The target is an HTH domain protein from Lachnoanaerobaculum saburreum.

Target sequence: MYDKEGNKEGNKEGNKDVSYSDLNETQKVILQAIKNNPNITKREIQEKIGKGKTAVDRGISNLKEKGYIEHIGSNRTGYWKILR

Starting nanobody, numbered sequentially along the chain: QVQLVESGGGLVQAGGSLRLSCTASGYTFSSYNMAWYRQAPGKERELVAAIDTDGDTDYADSVKGRFTISRDNTKNTVSLQMDSLKPEDTAVYYCNALLLLDPGGDGIDFWGQGTQVTVSS

The predicted pose of the binder on its target:
């Protein structure tokens, strides 16, 4: 937030229509879990959204391919960066 | 790098069953996450069922309890048993193979050419 206008509430809620038109429901919930915790692990995503490893692996691959997220760092010390 | 060939599609009456099969050529099939997608006329392609290298599965809500995905790494096949078929299951069904390249989600997809499934009412 650079200014004192009240745009911060819109940023926190996110606009489902703007960012999510090319995502299915599983991809949307995975993206939201990552936004809420950029250090979240795949296993934690599985637990949070109630989906198995298969759904999470495919959802993450799709989100990366579509340019929503990027993994920064190594497997051991990495985190997720939100790109849009 | 991977070639996928689907078979087993056809015409079936509502309430009937079909078994789709997808054979992968020549590579380390056991390293690929496998899936079936489908696309009906005028609709987007959607995930139907997926199975990872460890046998963990995922299903679309619309097919849970009716469809079963399985894999046989000795024959390089993934199969979709489709029971209690409905007219809305009518679509072209595609086999998909996903090779994950790193834990950060990079991967390479391979697609079959598709097999038609038509369910008459």
């Amino acid at each position: 937030m650079y200014d004192k206008e009240g745009n911060k509430e819109g940023n926190k809620e996110g606009n489902k229509d703007v960012s999510y038109s090319d995502l299915n429901e599983t991809q949307k919930v995975i993206l939201q879990a990552i936004k809420n915790n950029p250090n979240i692990t795949k296993r934690e995503i599985q637990e949070k959204i109630g989906k198995g490893k298969t759904a999470v692996d495919r959802g993450i691959s799709n989100l990366k391919e579509k340019g929503y997220i990027e993994h920064i760092g190594s497997n051991r010390t990495g985190y997720w960066k939100i790109l849009r | 790098q991977v070639q996928l060939v689907e078979s087993g599609g056809g015409l079936v009456q509502a309430g009937g069953s079909l078994r789709l099969s997808c054979t992968a050529s020549g590579y380390t099939f056991s390293s690929y996450n496998m899936a079936w997608y489908r696309q009906a006329p005028g609709k987007e392609r959607e995930l139907v069922a997926a199975i990872d290298t460890d046998g963990d599965t995922d299903y679309a809500d619309s097919v849970k309890g009716r469809f079963t995905i399985s894999r046989d790494n000795t024959k390089n096949t993934v199969s979709l048993q489709m029971d209690s078929l409905k007219p809305e299951d009518t679509a072209v069904y595609y086999c998909n193979a996903l090779l994950l390249l790193d834990p950060g989600g990079d991967g390479i997809d391979f697609w079959g050419q598709g097999t038609q499934v038509t369910v008459s009412s």

Every structure here, and every gain, loss or tie in binding, is computed rather than measured.

## Design 1: D102P

Q: What happens when D102P puts a proline into the binder's CDR3?

A: Computed binding goes down. D102 has no steady target contact to lose, yet the variant cannot be placed reliably. Proline restricts the backbone, which may disturb the loop's shape.

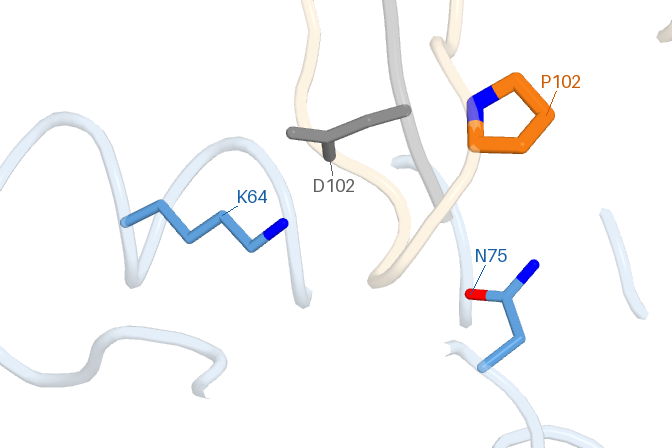
D102P near target K64 and N75, with the old side chain gray, the new one orange and target residues blue. Each close-up shows one of several predicted models, with close polar atoms joined by dashes; the text counts only contacts that most of the models share.

## Design 2: P103F/G105D

Q: How does CDR3 respond to P103F/G105D?

A: The design is predicted to bind worse. Binder P103 makes a backbone hydrogen bond to target K42 and rests against N75, while G105 only grazes the target. The variant has no dependable pose. Both mutations could reshape the loop, and their effects cannot be separated.

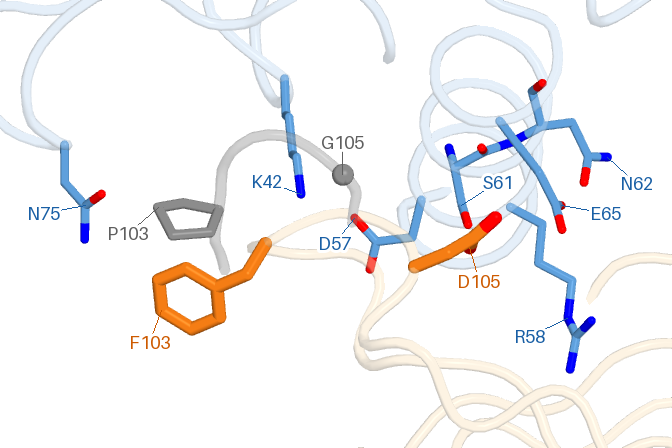
P103F/G105D overlaid on the earlier pose, near target K42, S61 and N75.

## Design 3: D56S

Q: What does the smaller, neutral side chain of D56S do in CDR2?

A: Predicted affinity decreases. Binder D56 hydrogen-bonds to target T54 through both backbone and side chain, and with serine the placement becomes uncertain. Serine may lack the reach and charge to maintain that network.

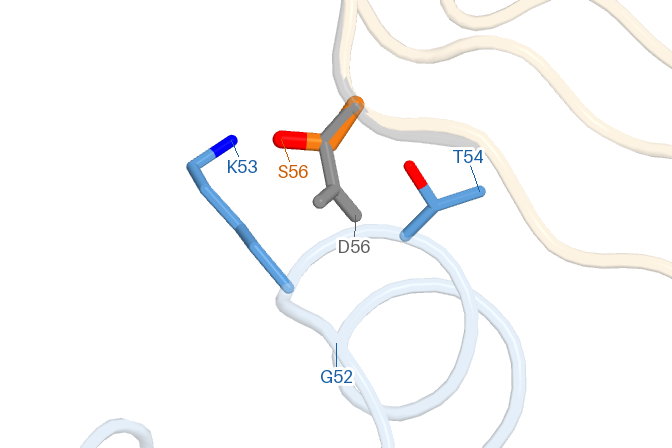
D56S overlaid on the earlier pose, beside target G52, K53 and T54.

## Design 4: G104R

Q: What follows when G104R adds a long, positive side chain to CDR3?

A: The modelled interface improves, and this becomes the working design. G104's backbone hydrogen bond to target K64 gives way to bonds from R104's side chain to the target's G78 backbone and from its backbone to W80. Arginine's reach seems to suit these exposed polar groups.

Elsewhere, binder A35 packs against target R58, and binder Y37 hydrogen-bonds to R58 and N62. Binder K64 leaves the like-charged target K51, while P103 loses its packing on target N75. The benefit may partly reflect this wider resettling.

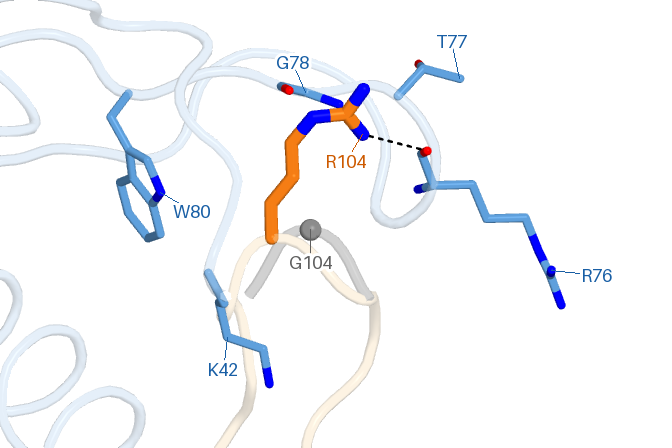
G104R with the old binder overlaid on the new pose, near target R76, G78 and W80.

## Design 5: N33D

Q: How does N33D, an added negative charge in CDR1, fare?

A: Computed binding goes down sharply. Binder N33 makes a backbone hydrogen bond to target R58, and the variant yields no trustworthy pose. Aspartate might seem a natural partner for arginine, but target D57 is also close and could repel it.

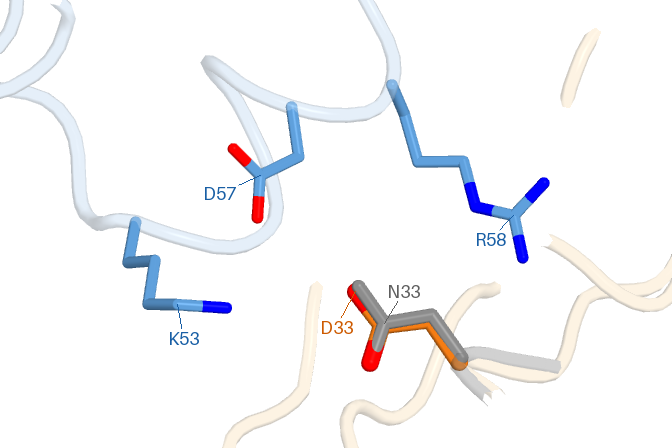
N33D beside target K53, D57 and R58.

## Design 6: L100I/D109N

Q: What comes of the conservative CDR3 pair L100I/D109N?

A: Predicted affinity increases, and both mutations join the working design. L100 only brushes target K42 and D57, whereas I100 packs against D57. N109 turns D109's faint contact with target S61 into a hydrogen bond. Binder P103 gains a backbone-to-backbone bond with target K42, though Y37 loses its bond to R58. Closer packing and less negative charge near target E65 could both help, but neither mutation is tested alone.

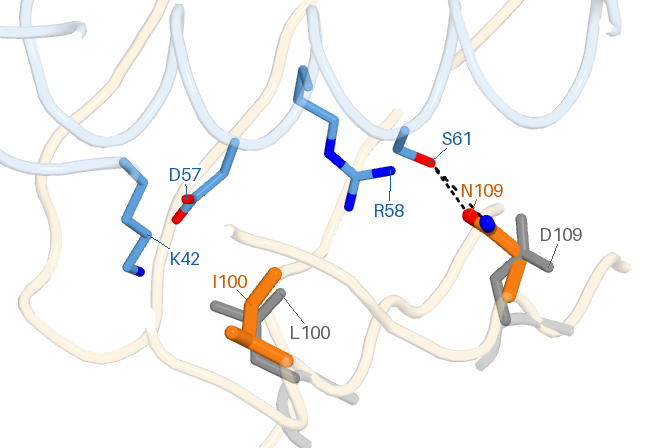
L100I/D109N with target K42, D57, R58 and S61.

## Design 7: N109E

Q: What if N109E returns a negative charge to this CDR3 position on a longer side chain?

A: It is predicted to destabilize the complex. E109 keeps the hydrogen bond to target S61 and adds a salt bridge with R58, but also sits near the negative E65. That repulsion may offset the new attraction.

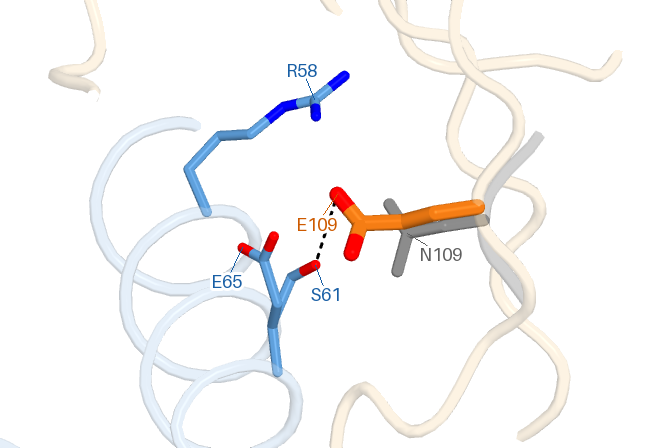
N109E among target R58, S61 and E65.

## Design 8: T53E/I100R

Q: What is the effect of T53E/I100R, which adds charges to CDR2 and CDR3?

A: The modelled interface deteriorates badly. Binder T53 lies at the fringe of target K53, and I100 packs against target D57. Both new charges look complementary, yet no reliable pose emerges. Arginine might crowd the site or repel target K42, though either mutation could be responsible.

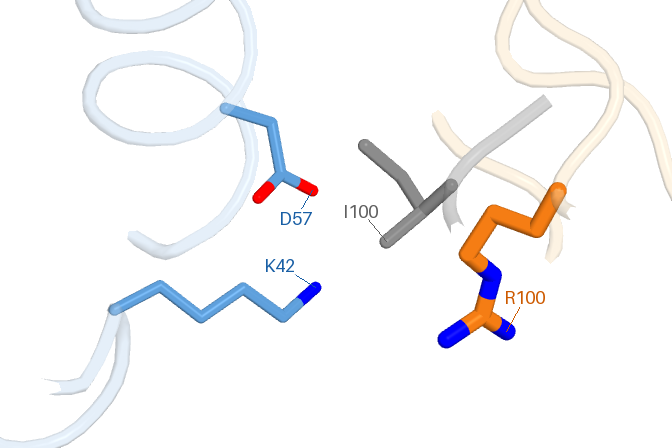
I100R overlaid on the earlier pose, next to target K42 and D57.

## Design 9: L98R

Q: How does swapping a hydrophobic CDR3 residue for a charged one, L98R, turn out?

A: The design is predicted to bind much worse. Binder L98 lies against target R58 and S61, and the variant's position is unresolved. Leucine can cover the nonpolar stem of R58, whereas arginine would probably force positive charges together.

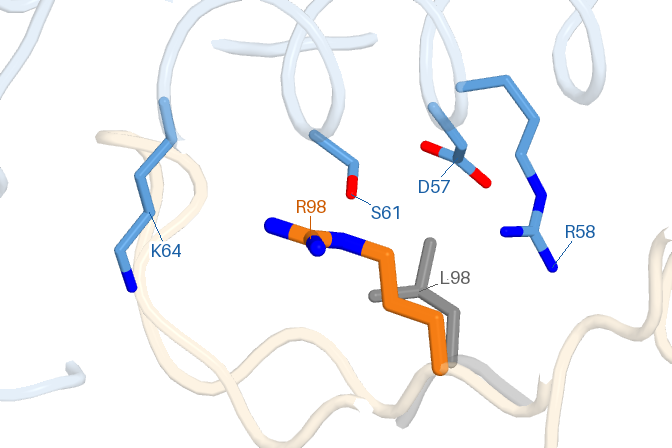
L98R overlaid on the earlier pose, near target D57, R58, S61 and K64.

## Design 10: D102T

Q: What does D102T, a neutral polar substitution in CDR3, bring?

A: Computed binding goes up, and the working design takes T102. By now D102 hydrogen-bonds to target H71 and packs against H71 and N75. Threonine keeps the packing but drops the bond. Binder R104 picks up a bond to H71 and packs against target Y79, so removing the aspartate may free the arginine to settle better.

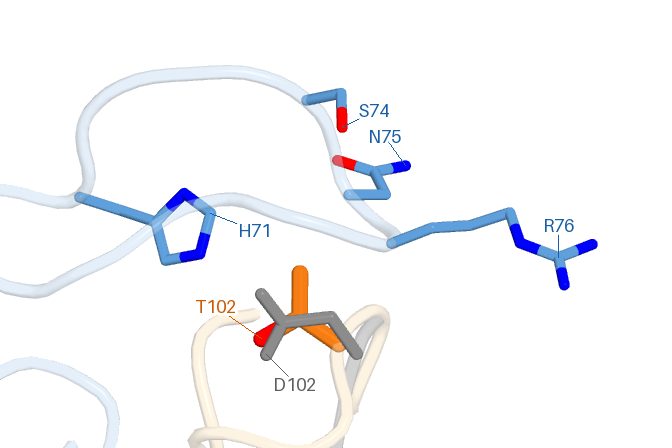
D102T beside target H71, S74, N75 and R76.

## Design 11: D56N/D58E

Q: How do two modest CDR2 changes, D56N/D58E, play out?

A: Predicted affinity decreases steeply. Binder D56 hydrogen-bonds to target T54, and binder D58 rests on T54 and A55. The variant finds no convincing pose. Together with D56S, this suggests a need for aspartate at 56, although the longer E58 may contribute.

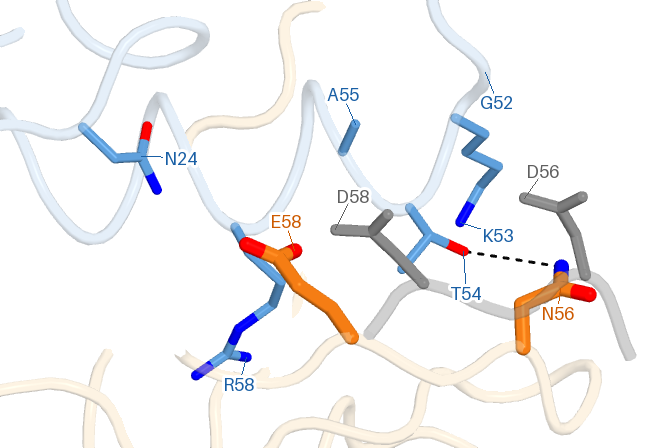
D56N/D58E around target K53, T54, A55 and R58.

## Design 12: D106Q

Q: What happens when D106Q replaces a CDR3 acid with an amide?

A: The modelled interface deteriorates. Q106 still packs against target K64, H71 and W80, but D106's salt bridge with K64 becomes a plain hydrogen bond. Binder T102 loses contact with H71, and R104 with H71 and Y79. The charge pair probably helps position the loop.

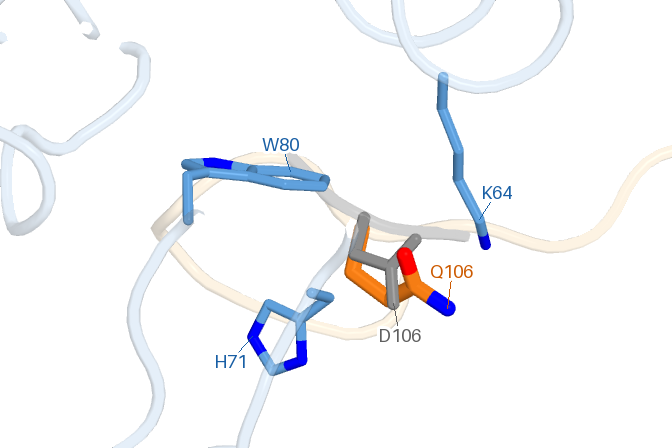
D106Q with target K64, H71 and W80.

## Design 13: T57V

Q: What does exchanging a hydroxyl for a methyl, T57V, do in CDR2?

A: Computed binding is essentially unchanged, and the working design keeps T57. Both side chains merely skim target T54, so the hydroxyl appears to matter little.

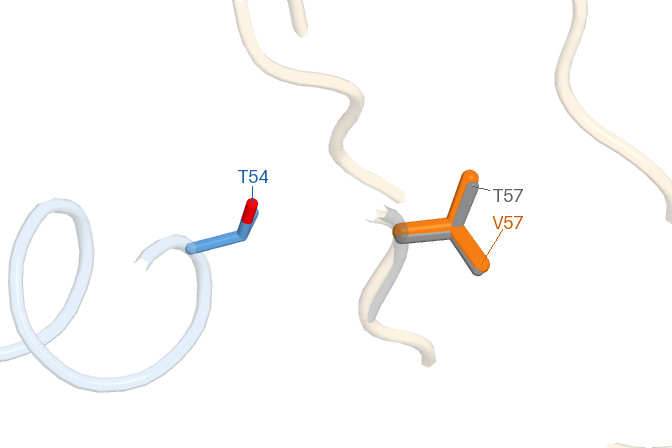
T57V near target T54.

## Design 14: T102S

Q: And if T102S trims a methyl group from CDR3?

A: It is predicted to stabilize the complex, and S102 enters the working design. Serine keeps threonine's packing against target N75 but gives up that against H71. These contacts do not explain the gain, though a smaller residue may ease the loop's fit.

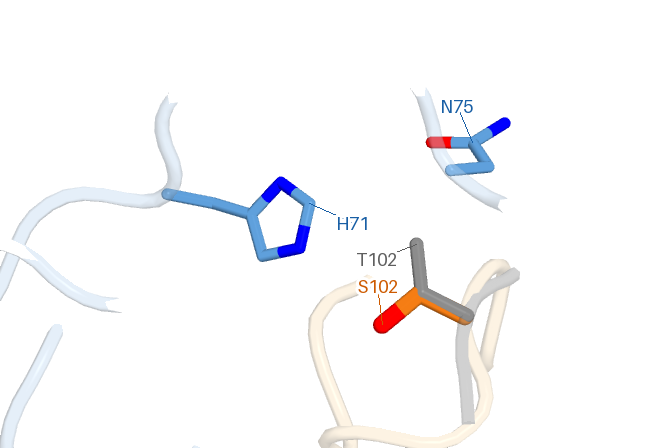
T102S beside target H71 and N75.

## Design 15: G105E

Q: How does CDR3 take to G105E?

A: Computed binding goes down a long way. G105 lightly touches target K42, I60 and W80, whereas E105 only grazes N75. Binder P103 loses its backbone bond to K42, and R104 its contacts with target N39 and H71. D106 gains packing on target K64, but the binder's own K64 again approaches the like-charged target K51. As design 2 also suggests, the loop may need glycine's flexibility here.

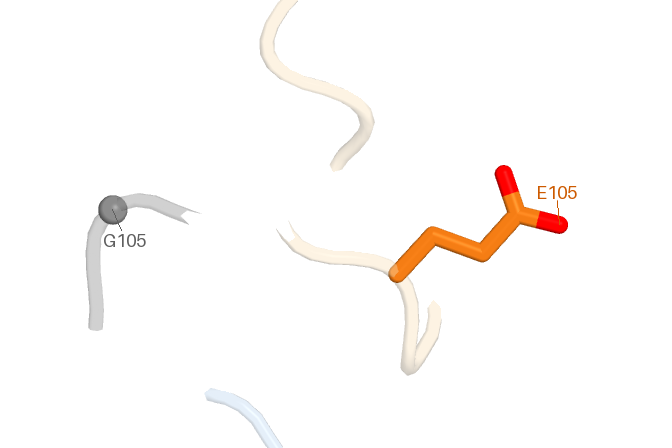
G105E with the old binder overlaid on the new pose, and no target residue close enough to draw.

## Design 16: N109E

Q: What does N109E do now that position 102 is serine?

A: Predicted affinity stays about level, so N109 remains. E109 again keeps the bond to target S61, pairs with R58 and lies near E65, while binder L98 loses its packing on S61. In neither background does the salt bridge bring a net predicted gain, and the contacts leave the difference unexplained.

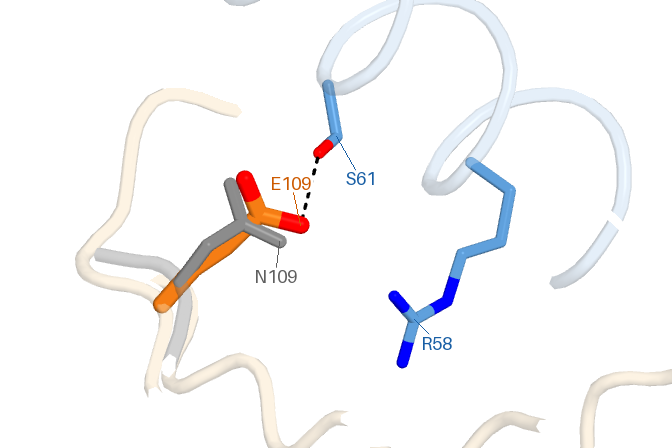
N109E beside target R58 and S61.

## What this target wants

The best design is design 14, carrying L100I/D102S/G104R/D109N. It is predicted to bind far better than the start, with a confidently modelled interface.

Final sequence: QVQLVESGGGLVQAGGSLRLSCTASGYTFSSYNMAWYRQAPGKERELVAAIDTDGDTDYADSVKGRFTISRDNTKNTVSLQMDSLKPEDTAVYYCNALLILSPRGDGINFWGQGTQVTVSS

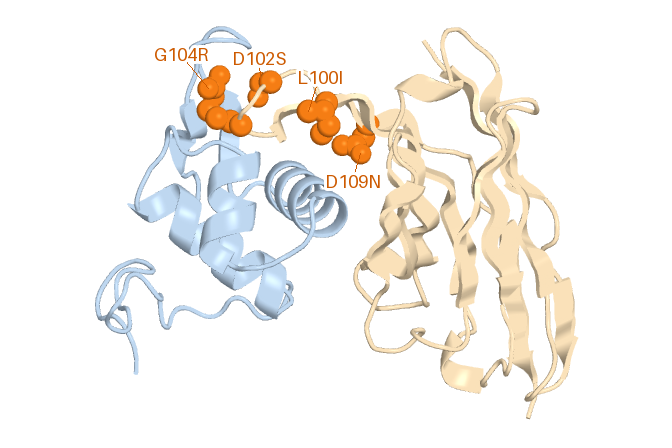
The final complex, with the target pale blue, the binder pale orange and side chains that differ from the start as orange spheres.

Along the target's K53–E65 helix, the predictions favor keeping the CDR2 aspartates: D52 and D54 pair with target K53, and D56 bonds to T54. Target R58 is cradled by the binder's nonpolar A35, L47, A50 and L98, with a hydrogen bond from N96. Neutral amides suit binder positions 33 and 109, which bond to target D57 and S61. Framework Y37 and R45 engage target N62 and E65.

In CDR3, the predictions favor arginine at 104, reaching target H71 and the N75–W80 stretch, and aspartate at 106 for target K64. They also favor a hydrophobic residue at 100, a small neutral polar one at 102, and retaining P103 and G105.

They disfavor proline at 102, acids at 33 or 105, arginine at 98, and replacing D56 or D106. A nearby opposite charge is not enough reason to add a charged residue, because this surface sets positive and negative groups side by side.